The binder covers a surface of mixed helix, strand and loop, where nonpolar side chains lie among charged ones. The target is a polymerase beta nucleotidyltransferase domain-containing protein from a Clostridiales bacterium, and the binder is a 94-residue minibinder.

Target sequence: MPFKHGVDEEWKQRLEGEIERMKSIFPTMGIQKALLFGSAARGDVTESSDIDLILIKDTEARFLDRLEEALAALEPRVDLDVLVYTPEEFEELVRTRPFFERALKEGRVLYEA

Starting binder: QLFKPGDRIEIDAFIDNEDDIDDVYFSLLILEEGGLKETTILDEEEAEELVEKGKKVPVKVVLTVPEDAYSKVFEKIIEKLKKVLGGNFTLRIQ

All structures and outcomes here are model predictions, untested by experiment. Each step makes substitutions in the binder and is compared with the parent sequence, the best design so far.

## Glu33→Lys and Asp43→Asn

Glu33, in the binder's first helix, rests against the target's Phe63 and Tyr85, while loop residue Asp43 has no lasting contact. Do Glu33→Lys and Asp43→Asn improve binding?

No, predicted binding declines. The model cannot place this variant reliably, and neither substitution can be blamed alone.

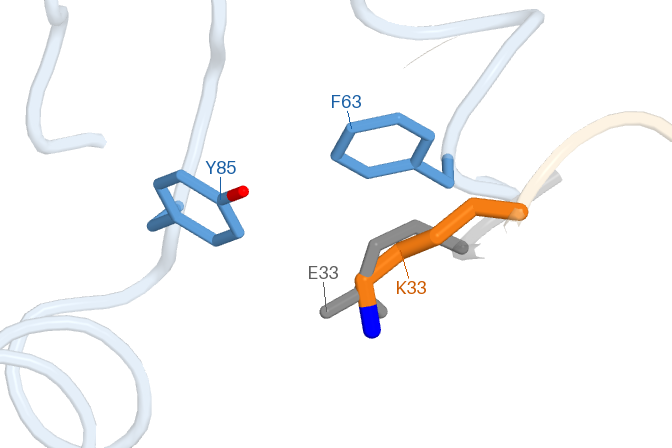
Glu33→Lys beside the target's Phe63 and Tyr85, with the old side chain gray, the new one orange and target residues blue. In every panel, a dashed line is a polar contact in that particular model; only those that persist from model to model count as bonds in the text.

## Glu33→Tyr and Tyr70→Phe

Glu33 still meets the same aromatic pair, and the binder's loop residue Tyr70 has no stable partner. How would you rate Glu33→Tyr with Tyr70→Phe?

Neutral, most likely, by the prediction. Tyr33 keeps the same neighbors and Phe70 finds none, so the parent sequence stays.

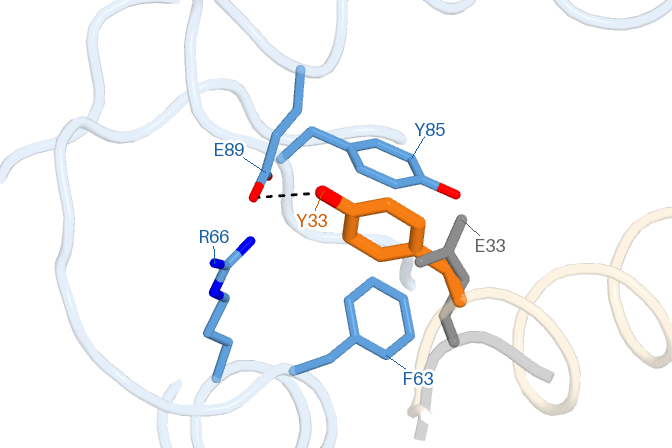
Glu33→Tyr with the target's Phe63, Arg66, Tyr85 and Glu89.

## Asp19→Arg and Leu29→Met

Loop residue Asp19 grazes the target's Arg42, and Leu29, in the first helix, leans on its Phe100. Would Asp19→Arg with Leu29→Met be a gain or a loss?

Neither one, as modelled. Arg19 makes no regular contact, while Met29 keeps Phe100 and reaches the target's Arg97, apparently without net benefit.

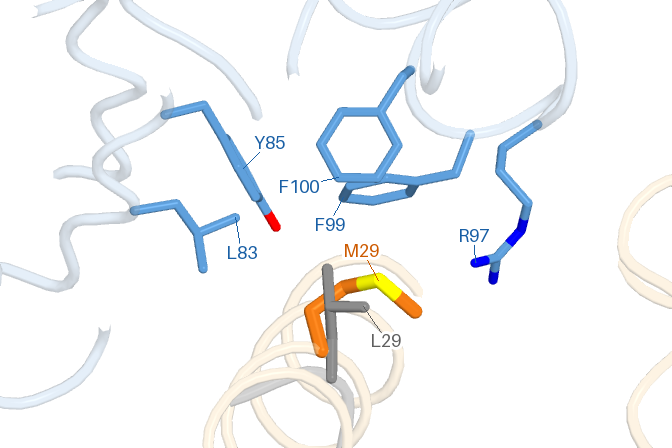
Leu29→Met near the target's Arg97, Phe99 and Phe100.

## Tyr25→Phe

Tyr25, also in the first helix, lies against the target's Phe99. Does Tyr25→Phe impair binding?

No, it improves predicted binding and is carried forward. Phe25 has the same partner, so the likely advantage is shedding a polar hydroxyl beside a nonpolar ring.

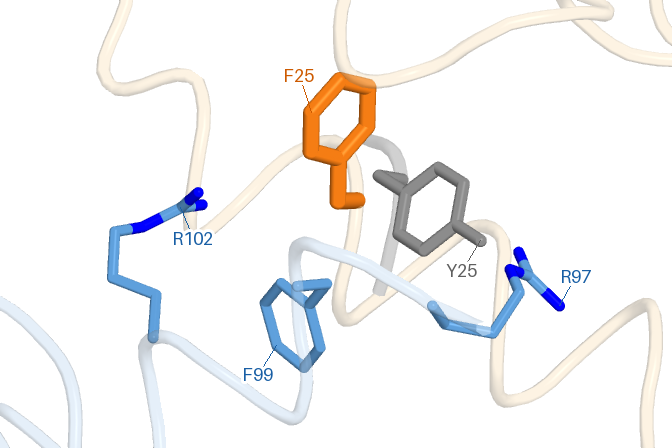
Tyr25→Phe with the target's Arg97, Phe99 and Arg102.

## Glu33→Phe

The binder's Glu33 holds a charge against the target's Phe63 and Tyr85. Would the Glu33→Phe variant lose grip?

No, its grip is expected to tighten, and it becomes the parent sequence. Phe33 keeps both neighbors and adds the target's Leu93. A wholly nonpolar ring probably suits this patch better than a carboxylate.

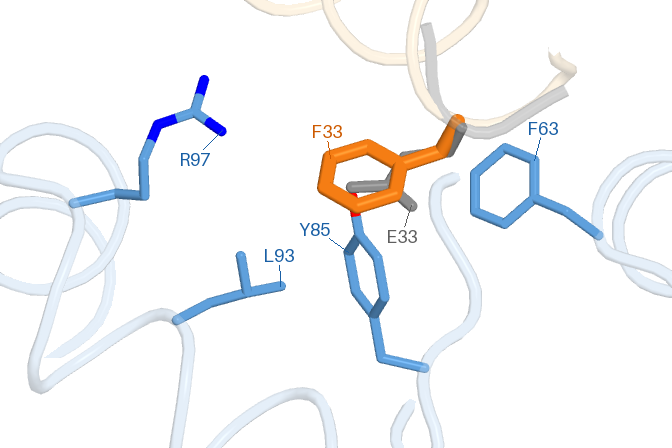
Glu33→Phe among the target's Phe63, Tyr85, Leu93 and Arg97.

## Phe26→His

Phe26, in the first helix, nestles against the target's Phe37 and its strand residues Asp52, Leu53, Ile54, Asp81, Val82 and Leu83. Does Phe26→His reduce the binder's hold?

Yes, the predicted hold is greatly reduced. His26 retains only Asp81 and Leu83 from that set, and touches the target's Phe99. The smaller, polar ring probably fills the pocket poorly.

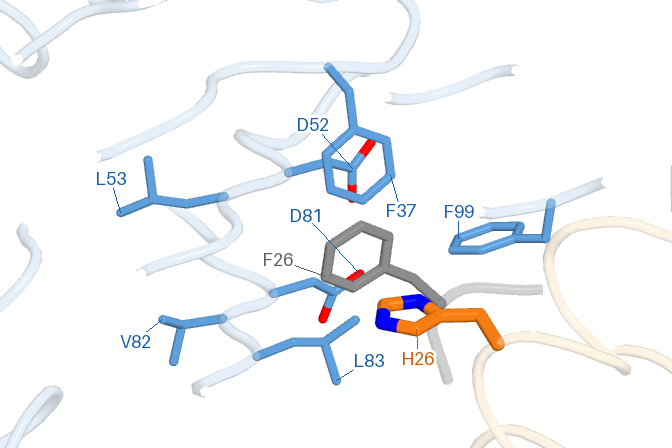
Phe26→His with target residues including Phe37, Asp81, Leu83 and Phe99.

## Asp23→Phe and Phe26→Asn

Asp23 sits near like charges, the target's Asp50 and Asp52, a helical turn from Phe26 in its pocket. Do Asp23→Phe and Phe26→Asn improve binding?

No, computed binding declines sharply, and no dependable bound arrangement emerges. Losing the ring at position 26 is a plausible cause, though this step cannot separate the substitutions.

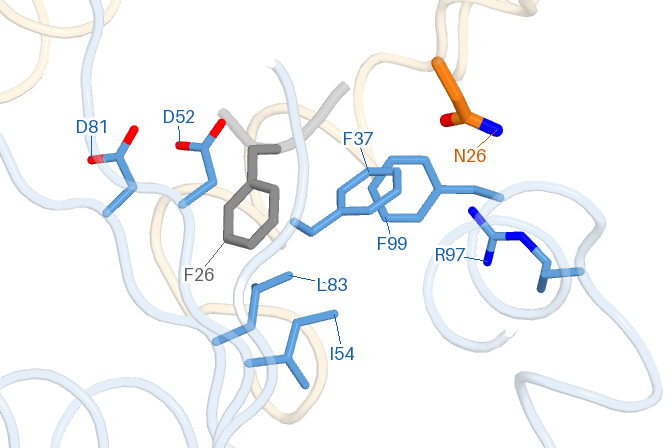
Phe26→Asn, laid onto the parent's pose, with target residues including Phe37, Ile54 and Leu83.

## Asp19→Ile and Lys80→Ser

Asp19 now has no consistent partner, while Lys80, in the binder's third helix, forms salt bridges with the target's Asp50 and Asp81. How would you rate Asp19→Ile with Lys80→Ser?

Beneficial, the prediction suggests, and both are kept. Ser80 hydrogen-bonds to the same aspartates. Ile19 makes no firm contact, but the binder's neighboring Asp20 gains a salt bridge to the target's Arg42. Either substitution could be responsible.

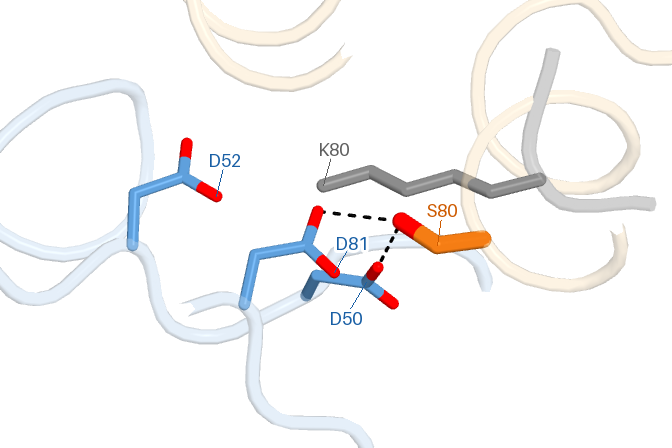
Lys80→Ser beside the target's Asp50, Asp52 and Asp81.

## Glu32→Lys

Glu32, in the first helix, forms a salt bridge with the target's Arg97. Would Glu32→Lys be a gain or a loss?

A large predicted loss, leaving the binder's placement uncertain. Reversing the charge presumably turns attraction to Arg97 into repulsion.

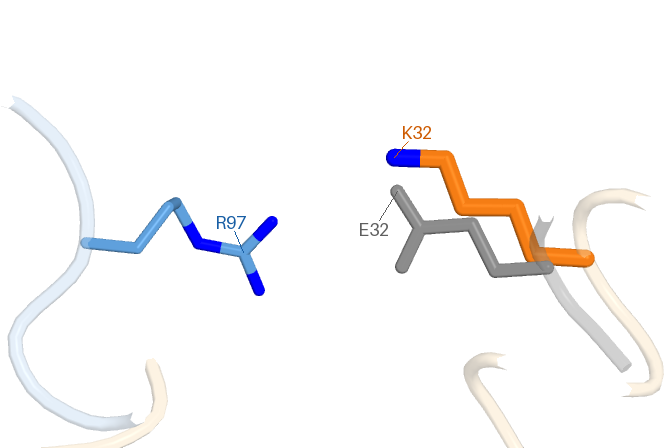
Glu32→Lys beside the target's Arg97.

## Ser80→Val

The binder's Ser80 hydrogen-bonds to the target's Asp50 and Asp81. Does Ser80→Val impair binding?

Yes, modelled binding is badly impaired. Val80 touches Asp81 but cannot offer a side-chain hydrogen bond, probably leaving both carboxylates short of a polar partner.

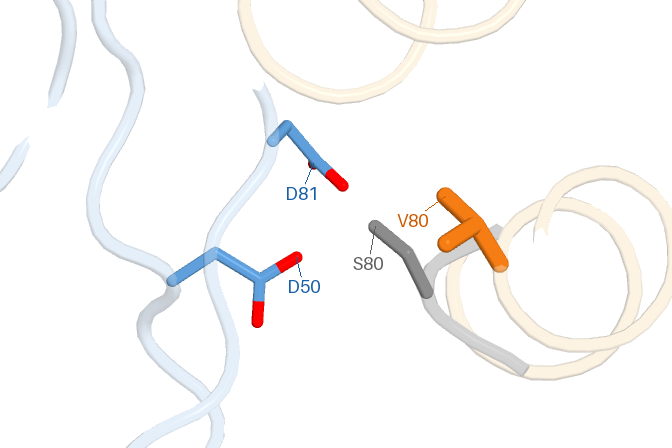
Ser80→Val with the target's Asp50 and Asp81.

## Gly34→Trp

Gly34, in the first helix, just brushes the target's Phe63 and Leu64. Would the Gly34→Trp variant lose grip?

Yes, its predicted grip loosens greatly. Trp34 meets Leu64, but the binder's Val73 and Lys83 lose contacts with the target's Leu67 and Asp79, respectively. The bulky ring may push the binder out of position.

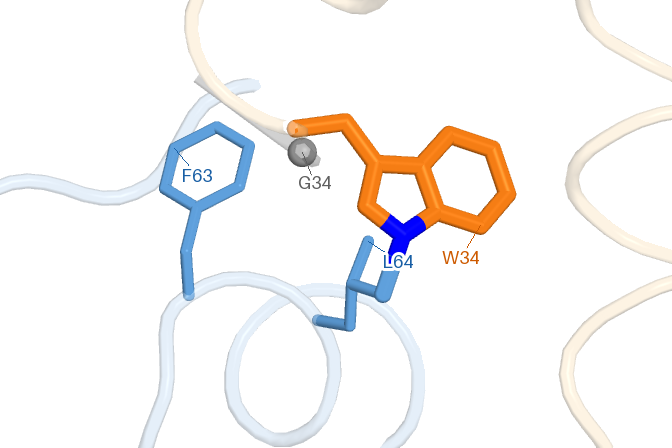
Gly34→Trp next to the target's Phe63 and Leu64.

## Asp68→Pro and Val73→Ile

The binder's Asp68 lies in a loop without steady target contact, and Val73, in the third helix, touches the target's Leu67 and Glu68. Does Asp68→Pro with Val73→Ile reduce the hold?

No, the computed hold becomes firmer, and both enter the parent sequence. Pro68 has no partner and Ile73 keeps only Glu68, so contacts do not explain the gain. Proline might stiffen the loop, but neither substitution is tested alone.

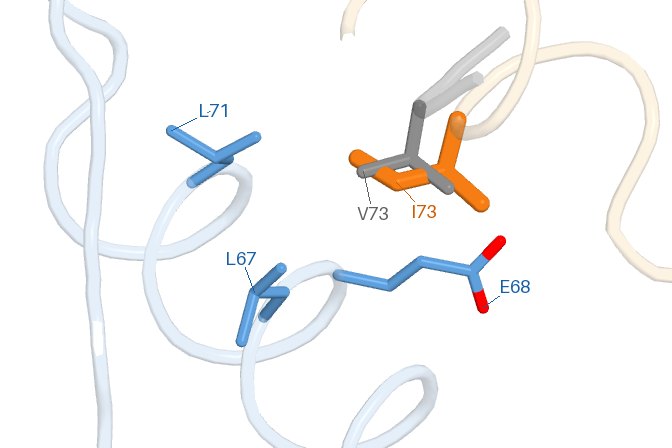
Val73→Ile near the target's Leu67, Glu68 and Leu71.

## Phe26→Met and Tyr70→His

Phe26 occupies its pocket, and the binder's Tyr70 now lies along the target's Arg62, Leu64, Asp65 and Glu68, hydrogen-bonding to Arg62 and Asp65. Do Phe26→Met and Tyr70→His improve binding?

No, predicted binding declines. Met26 gains the target's Phe99 but gives up Phe37, Leu53, Ile54 and Val82, while His70 keeps only Leu64 and Asp65. Poorer coverage at either site could account for it.

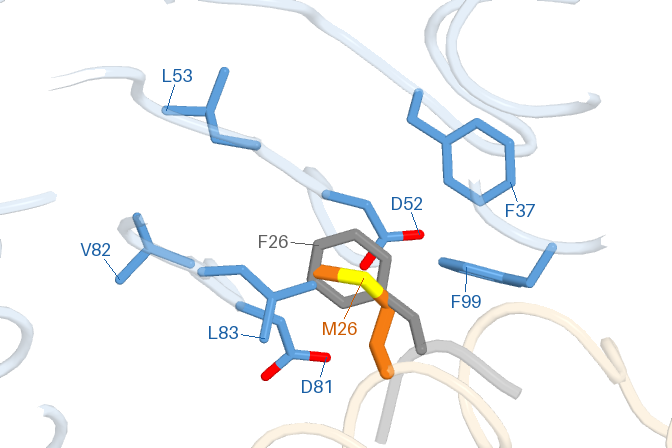
Phe26→Met with target residues including Phe37, Asp52, Leu83 and Phe99.

## Phe33→Tyr

The binder's Phe33 sits against the target's Phe63, Tyr85 and Leu93. How would you rate Phe33→Tyr?

Very harmful, according to the model. Tyr33 keeps those neighbors, though the binder's Phe26 loses the target's Phe37. The hydroxyl may be costly to accommodate here, which would also fit tyrosine's earlier failure, in a paired substitution, to improve on glutamate.

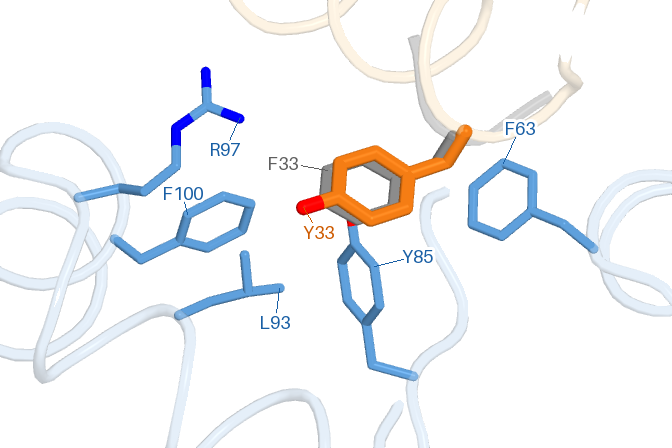
Phe33→Tyr among target residues including Phe63, Tyr85 and Leu93.

## Ser80→Lys

Ser80 still hydrogen-bonds to the target's Asp50 and Asp81. Would Ser80→Lys be a gain or a loss?

Neither one is predicted, so serine stays. Lys80 restores the salt bridges, suggesting that either kind of polar pairing serves. This also hints that the earlier paired gain owed more to Asp19→Ile, although the parent sequence has since changed.

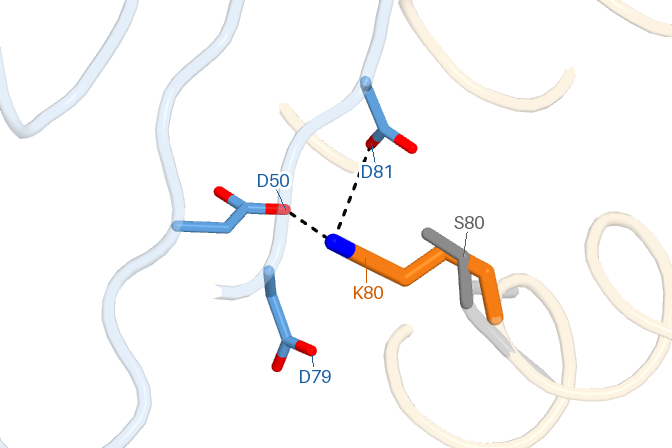
Ser80→Lys with the target's Asp50, Asp79 and Asp81.

## Ile77→Ala

Ile77, in the third helix, makes only glancing contact with the target's Leu64 and Leu67. Does Ile77→Ala impair binding?

Yes, predicted binding is impaired. Ala77 no longer reaches the target, and the binder's Phe26 loses the target's Phe37. Isoleucine's bulk may help support the binder's helices in position.

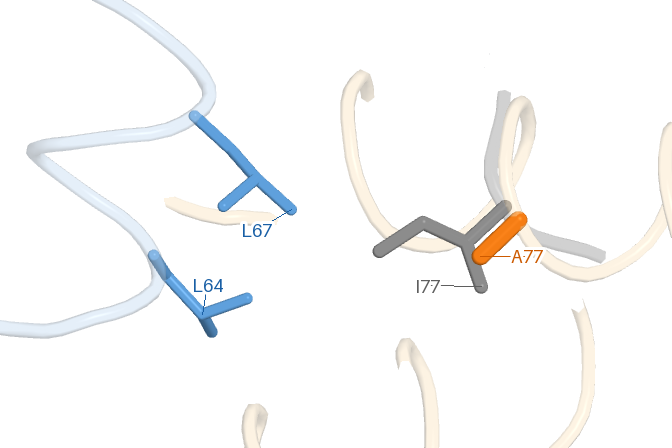
Ile77→Ala near the target's Leu64 and Leu67.

## What this target wants

The best design carries Asp19→Ile, Tyr25→Phe, Glu33→Phe, Asp68→Pro, Val73→Ile and Lys80→Ser, and is predicted to bind far better than the starting binder.

Final binder: QLFKPGDRIEIDAFIDNEIDIDDVFFSLLILEFGGLKETTILDEEEAEELVEKGKKVPVKVVLTVPEPAYSKIFEKIIESLKKVLGGNFTLRIQ

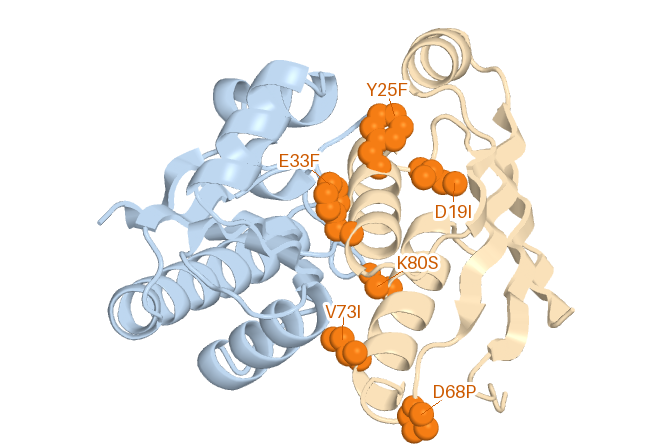
The final complex, with the target pale blue, the binder pale orange and side chains that differ from the start as orange spheres.

The predictions favor a nonpolar face on the binder's first helix: Phe25 against the target's Phe99, Phe26 in the pocket by its Phe37 and Leu83, and Phe33 against its Phe63, Tyr85 and Leu93. The binder's Leu29 and Ile30 complete that face.

Around it, they favor an acid at binder position 32 for the target's Arg97, serine or lysine at 80 for its Asp50 and Asp81, and isoleucine over alanine at 77. Ile19, Pro68 and Ile73 are supported only as parts of paired substitutions.

The predictions argue against ring hydroxyls at binder positions 25 and 33, smaller or more polar residues at 26, a positive charge at 32, tryptophan's bulk at 34, and a nonpolar side chain such as valine at 80.